The target was glutamate racemase from Clostridium: MSIIEATCDEVKRRNISKVGLLETIFTMNGEFFKKPFTKNHIEVITPTDEEREFVNQKISQELELGIVKEETLLAFLKIIQRMKVENGIQAIILGCTEFPLLVKGVKTPVDCLDTMQIHIETLVNMIIDN

The starting design was a 73-residue minibinder: MDELQEAIREVKRKIREIQRKIDRVAEELERNPHLSKSTKEQYVQRLRVYRKQYRRLRDEAAMLVEARRRRNQ

In silico complex, binder last:
């Protein structure tokens, strides 16, 4: 079971039908991440074109370099808030390992899904429940 | 690049290494669906170690990021 499949299973378990995704632009624009969600009637919502370019740029120029700026955090929270209000997302998938660092200790508009933590817990439960 | 920045990068590198180890366990489980009980227990123990290491690294990274944020204010 991949990290994407494990994340999809957790979203299903929470009865979420609309989930946001913040990732690299390759992932946000691609179908490979969204396919298991679509099969399960879960809509994966990504930011606007301009917002996706901004998120992708900040990942490469700041987060991957270990730089965390308050203004970048506030901008990401504003994007997540817009997706909650306008698109009705019920949670946000933070697909890069850098995102949990950015939002740690911060109140977010919707629950943030830590895909690495979800993957580990799903694999453990699969083994134990067999 | 300063000491805090380098420490943050090193923690992130270690987190990515744990990600690769978890992916390998997932691949091994898919290739071997009929594992013995003792082998399944070994995988569970490995994954619990990875979870503990990940949580510790995540907490350390958050502390370093907060320290840098305060310094830059």
């Amino acid at each position: 079971m991949s990290i994407i499949e494990a994340t999809c299973d957790e979203v299903k378990r929470r009865n979420i039908s609309k989930v946001g995704l913040l990732e690299t632009i390759f992932t946000m624009n691609g179908e490979f991440f969204k396919k298991p969600f679509t099969k399960n009637h879960i809509e994966v919502i990504t930011p606007t074109d301009e917002e996706r370019e901004f998120v992708n740029q900040k990942i490469s120029q700041e987060l991957e370099l270990g730089i965390v700026k308050e203004e970048t955090l506030l901008a990401f929270l504003k994007i997540i808030q817009r997706m909650k209000v306008e698109n009705g997302i019920q949670a946000i998938i933070l697909g890069c390992t850098e995102f949990p660092l950015l939002v740690k200790g911060v109140k977010t508009p919707v629950d943030c899904l830590d895909t690495m933590q979800i993957h580990i817990e799903t694999l453990v439960n699969m083994i134990i429940d067999n | 690049m300063d000491e805090l920045q380098e420490a943050i990068r090193e923690v992130k590198r270690k987190i990515r290494e744990i990600q690769r180890k978890i992916d390998r366990v997932a691949e091994e489980l898919e290739r071997n669906p009929h594992l013995s009980k003792s082998t399944k227990e070994q995988y569970v123990q490995r994954l619990r170690v990875y979870r503990k290491q990940y949580r510790r690294l995540r907490d350390e990274a958050a502390m370093l990021v907060e320290a840098r944020r305060r310094r830059n204010q």

Two binder helices lay across the site. At one end, they met the target's L63 to V68 segment and nearby E98, L101 and K104. In the middle, binder I15, I18, Q19 and Y54 gathered around target M116, while binder R55 and R58 formed salt bridges with target E121 and D114. At the other end, binder I22, A26, L29, V44 and L47 covered a helical face made of target I120, L123, V124 and I127. All structures and changes in binding described here were computed, and none was measured in the lab.

Each mutant was compared with the template, the best design up to that point, which was initially the starting design.

R69M left predicted affinity essentially unchanged. The arginine, on the binder's second helix, had only grazed target V68 and E70, whereas methionine rested against both and reached L73. Binder K12 and I15 meanwhile lost packing with target E64 and T97, which may have offset the gain.

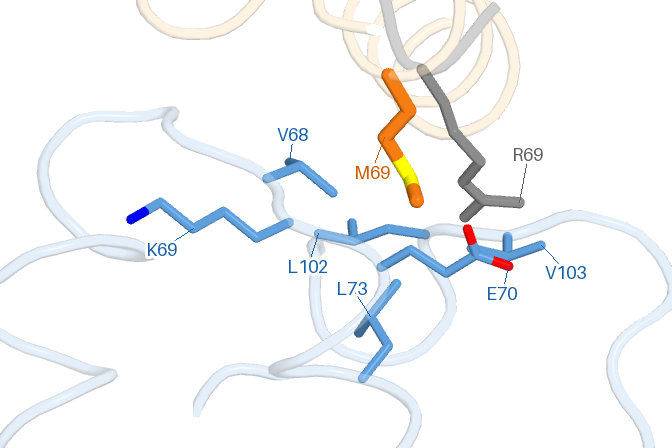
R69M near target V68, E70 and L73, with the old side chain in gray, the new one in orange and target residues in blue. Here and below, any dashes link polar atoms that lie close in one sampled model; the text counts only contacts that most of the models share.

A26L was strongly disfavored by the calculation. The alanine in the first helix had sat against target L123, and with leucine there was no reliable model of the complex to inspect. A plausible inference is that the helices approach too closely here to admit a larger side chain.

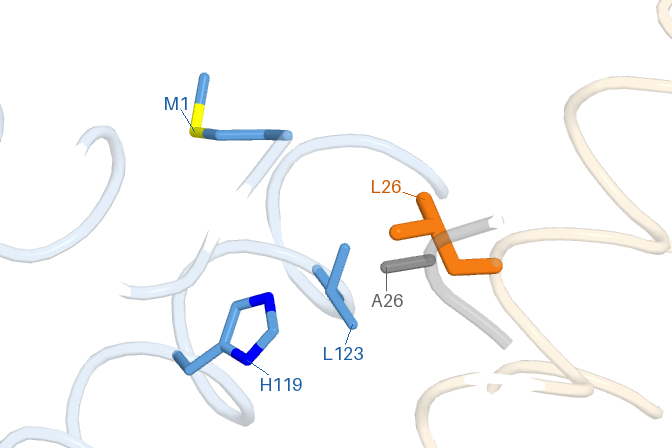
A26L beside target M1, H119 and L123.

With V44A, the modelled interface deteriorated. Alanine still touched target I127 from the second helix, as valine had, and binder R51 gained a salt bridge to target E121. The smaller side chain probably buried less of this hydrophobic surface, a loss the new ion pair did not make up.

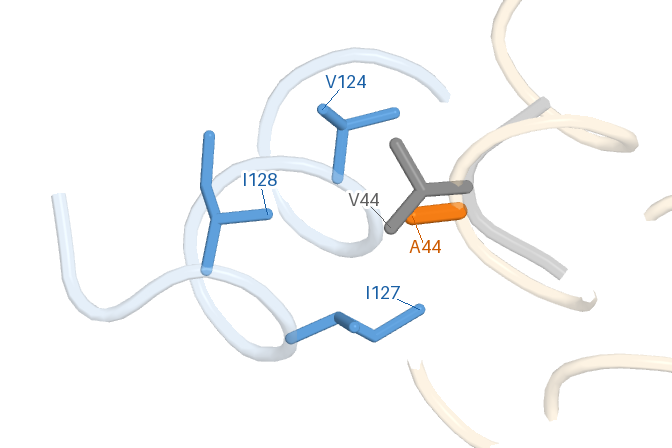
V44A with target V124, I127 and I128.

The predicted effect of A62E was neutral. Both side chains lay against target K104, but the glutamate formed no salt bridge with it despite their opposite charges. Further along the second helix, binder R51 picked up contacts with target Q117 and E121, without net benefit.

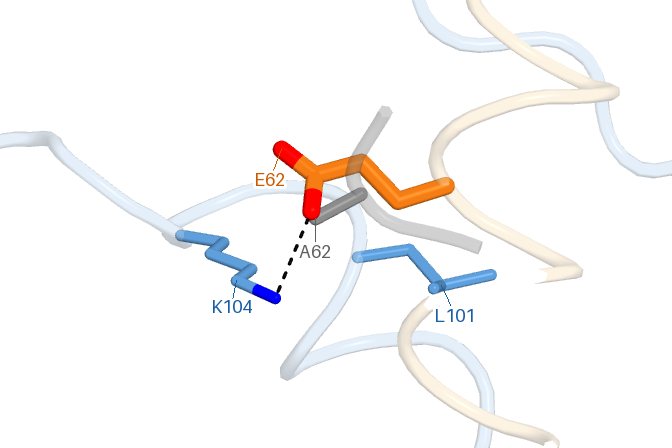
A62E next to target L101 and K104.

E30D made little difference to the calculation. Near the end of the first helix, the shorter aspartate kept the hydrogen bond to the backbone of target M1 and no longer sat close to the like-charged target E5. Binder R68 also lost its packing on target I67. Either the repulsion mattered little or the changes cancelled.

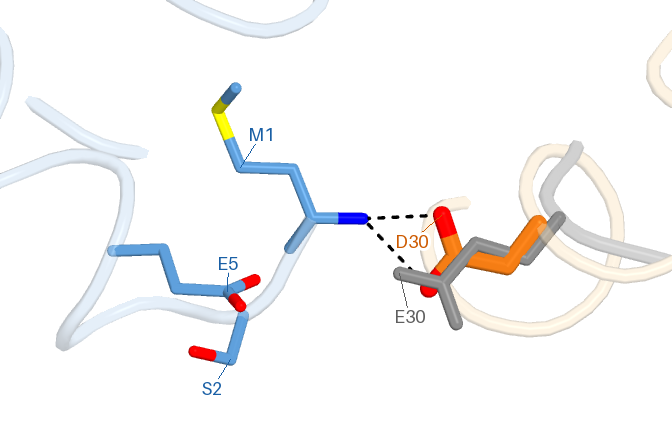
E30D near target M1, S2 and E5.

Predicted affinity decreased sharply with V44N. Where valine had pressed against target I127, asparagine only brushed I127 and V124, and the salt bridge from binder R55 to target E121 disappeared. An amide is costly to bury without hydrogen-bond partners, which may be why it fared worse than alanine on this nonpolar patch.

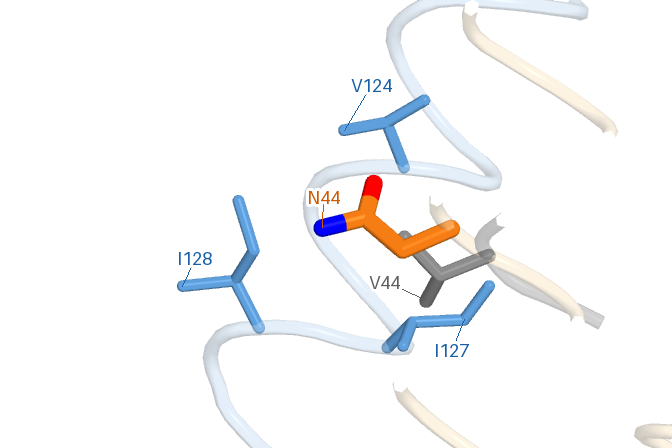
V44N with target V124, I127 and I128.

Q19L had a strongly negative predicted effect. The glutamine, midway along the first helix, had lain against target M116, and the mutant could not be placed on the target with any confidence. Leucine would ordinarily suit a methionine neighbor, so the contacts do not explain the result, though its branched shape or lack of a polar tip may have been responsible.

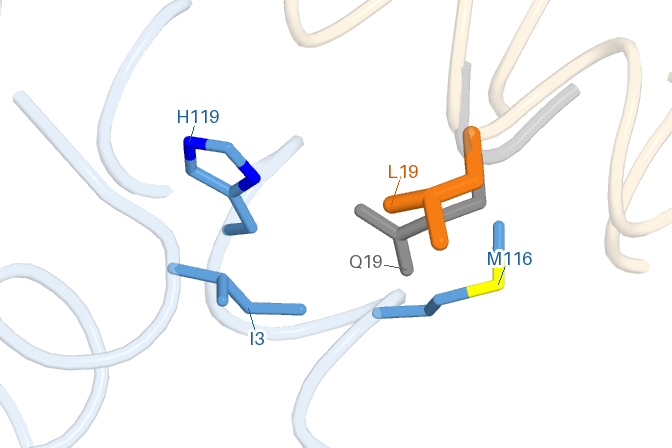
Q19L among target I3, M116 and H119.

R68D was neither favored nor disfavored. The arginine, late in the second helix, had hydrogen-bonded to the backbone of target G66 and packed against I67, while aspartate scarcely reached G66. Binder Q5 also lost its hydrogen bond to the backbone of target L65. These interactions at the rim apparently contributed little.

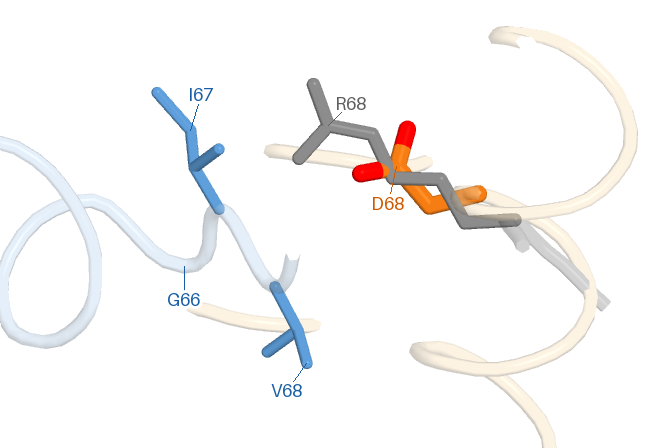
R68D beside target G66, I67 and V68.

The modelled interface held steady with R16S. Serine gave up the arginine's salt bridge to target E98 and found no lasting contact of its own. Binder K12, a turn earlier on the first helix, also paired with E98 in the template, so the second positive charge may have been redundant.

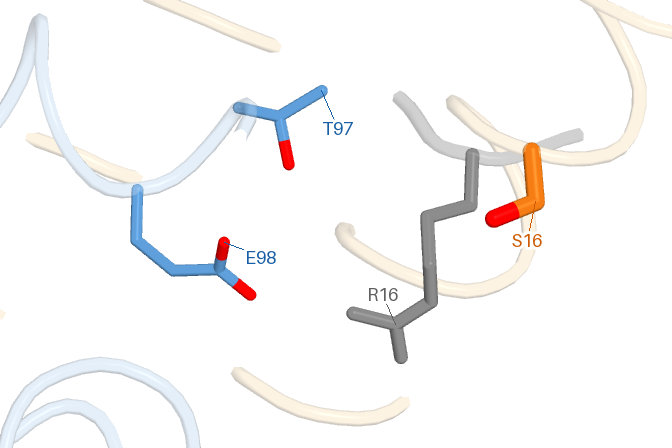
R16S near target T97 and E98.

I15L produced no appreciable change in predicted affinity. Isoleucine had fitted against target T97 and M116, and leucine touched both only lightly. This central position seemed to tolerate a looser fit from a hydrophobic side chain of the same size.

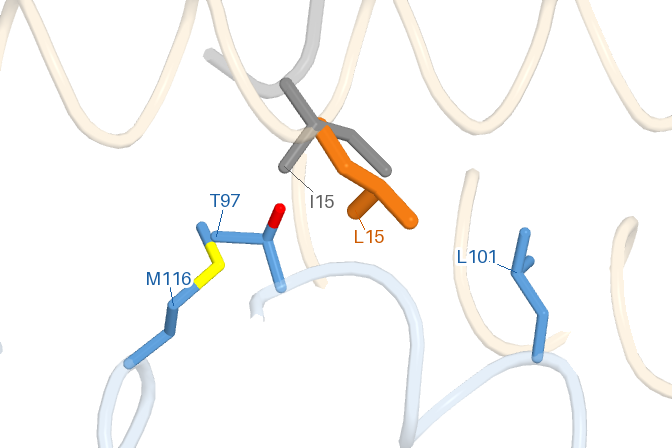
I15L with target T97, L101 and M116.

For R9V, the calculation showed no clear preference. The arginine, early in the first helix, had made only glancing contact with target L65, and valine did little more with L65 and G66. Removing the charge was evidently not enough to matter.

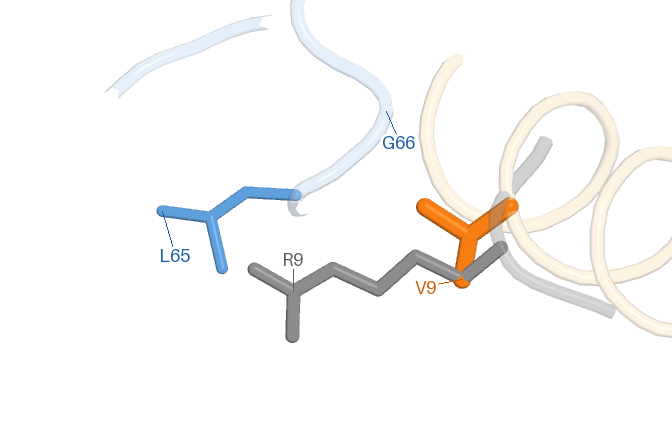
R9V next to target L65 and G66.

Predicted affinity increased with R9L. Leucine settled against target L65, which the arginine had merely skimmed, although binder R68 lost its packing on target I67. Since valine had been neutral, the gain probably came from a nonpolar side chain long enough to reach the target leucine. This mutant became the template.

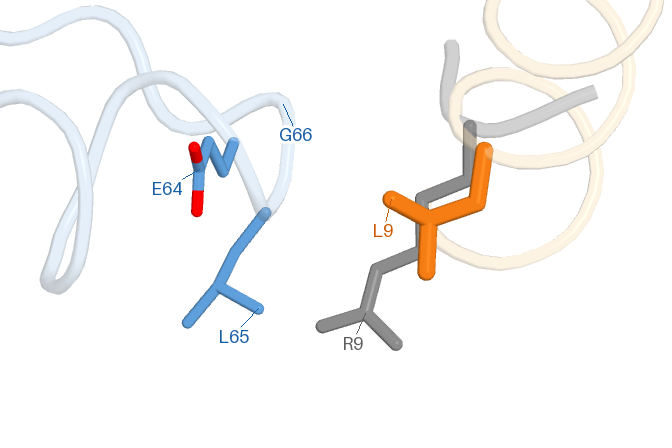
R9L beside target E64, L65 and G66.

A26L, now made alongside L9, caused the modelled interface to deteriorate badly. This time the contacts could be read: the leucine lay against target M1 in place of alanine's partner L123, and binder E30 lost its hydrogen bond to the M1 backbone. The shift supported the idea that leucine could not fit the space alanine occupied.

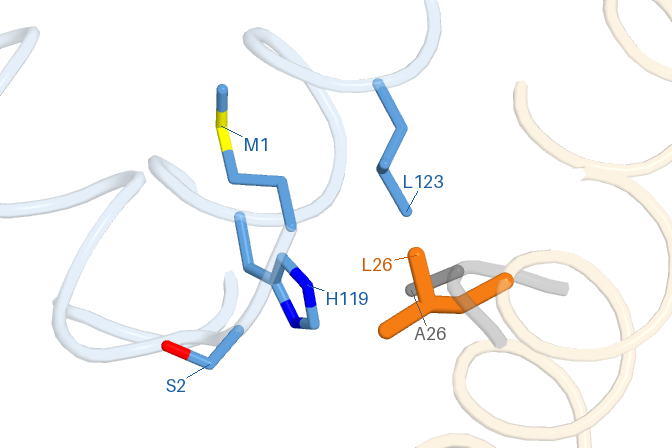
A26L among target M1, S2, H119 and L123.

R68Y was favored by the calculation. In the template, the arginine made only faint contact with target L65, G66 and I67, whereas tyrosine packed against I67 and V68. Binder Q5 and L9 also closed onto target G66, and binder K12 exchanged its contacts with target E64 for packing on L101. A salt bridge between binder D59 and target K104 was lost.

The aromatic ring probably gave this hydrophobic loop a broad surface to rest on, which neither arginine nor aspartate had supplied. The R9L/R68Y design became the template.

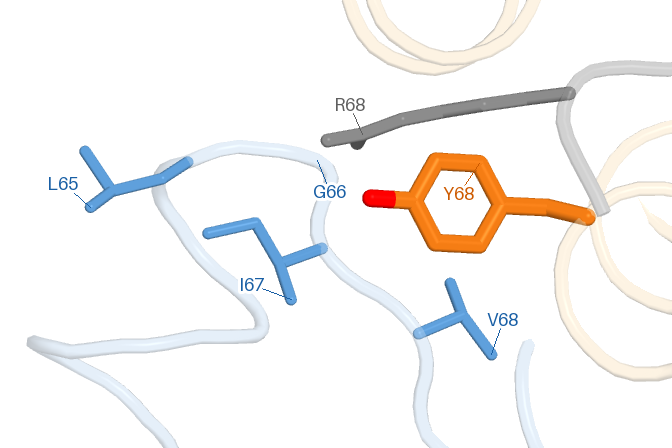
R68Y with target L65, G66, I67 and V68.

Q19K had a negligible predicted effect. Lysine lay against target M116 as glutamine had, while binder I18 lost its packing there and binder D59 regained its salt bridge to target K104. Lysine and glutamine both carry a polar end on a flexible stem, which may be what leucine lacked, although leucine had been tried on an earlier template.

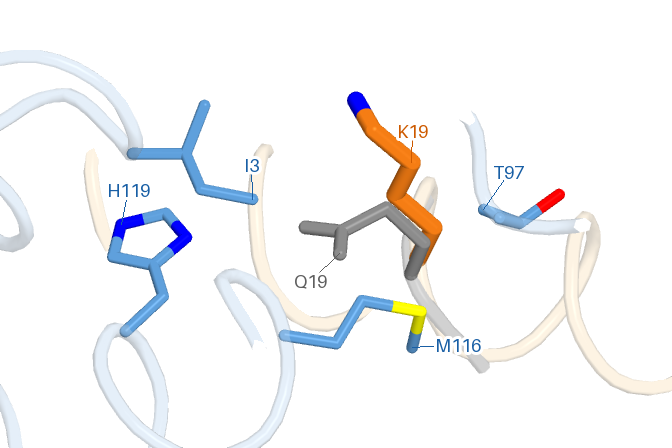
Q19K among target I3, T97, M116 and H119.

With I18S, predicted affinity stayed about level. Serine kept only a trace of the isoleucine's contact with target M116, and binder Y54 gained packing on target I120. The other binder residues around M116 may have covered it well enough without a large side chain at 18.

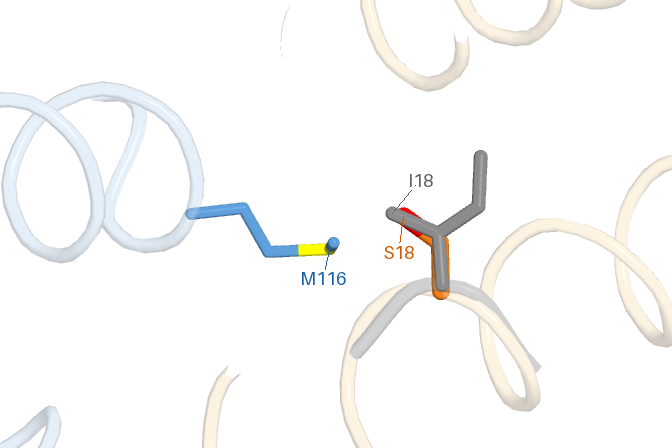
I18S near target M116.

The calculation was indifferent to K14Q. Neither side chain made a persistent contact with the target from this first-helix position, and the return of the salt bridge between binder D59 and target K104 brought no clear gain.

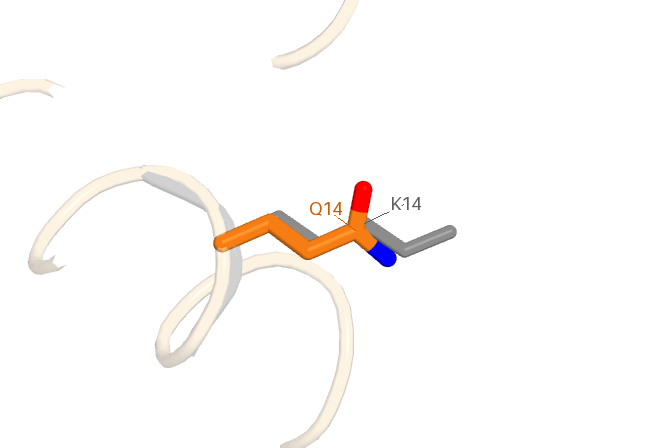
K14Q, with no target residue close enough to be drawn.

The best design overall carried only the substitutions R9L/R68Y. Its interface was modelled with confidence, and its predicted affinity was far above that of the starting design.

Its sequence was: MDELQEAILEVKRKIREIQRKIDRVAEELERNPHLSKSTKEQYVQRLRVYRKQYRRLRDEAAMLVEAYRRRNQ

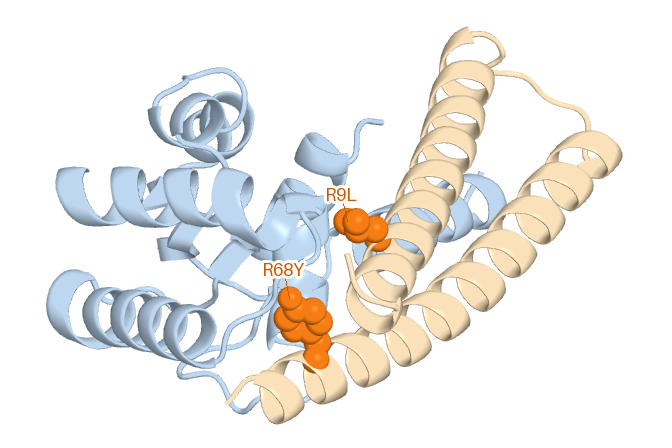
The final complex, with the target in pale blue, the binder in pale orange and the side chains changed by R9L/R68Y as orange spheres.

For this target, the predictions favored nonpolar packing around its L65 to V68 segment, with leucine at binder position 9 to reach L65 and tyrosine at binder position 68 to cover I67 and V68. Shorter replacements brought no gain, and neither did methionine at neighboring binder position 69.

On the target's L123 to I127 face, they favored keeping the existing fit: a small alanine at binder position 26 and a hydrophobic valine at 44. Leucine at 26 and alanine or asparagine at 44 were substitutions to avoid. Against target M116, binder position 19 accepted the long, polar glutamine or lysine, while leucine was strongly disfavored.

Single substitutions at binder positions 14, 15, 16, 18, 30 and 62 were tolerated, and individual salt bridges often came and went with little predicted effect. Binder K12, I22, L29, L47, R51, Y54, R55 and R58 also contacted the target in the final model but were never varied, so their importance remained untested. Overall, the predictions favored hydrophobic side chains sized to the available space at both ends of the site, with a flexible polar one kept beside target M116.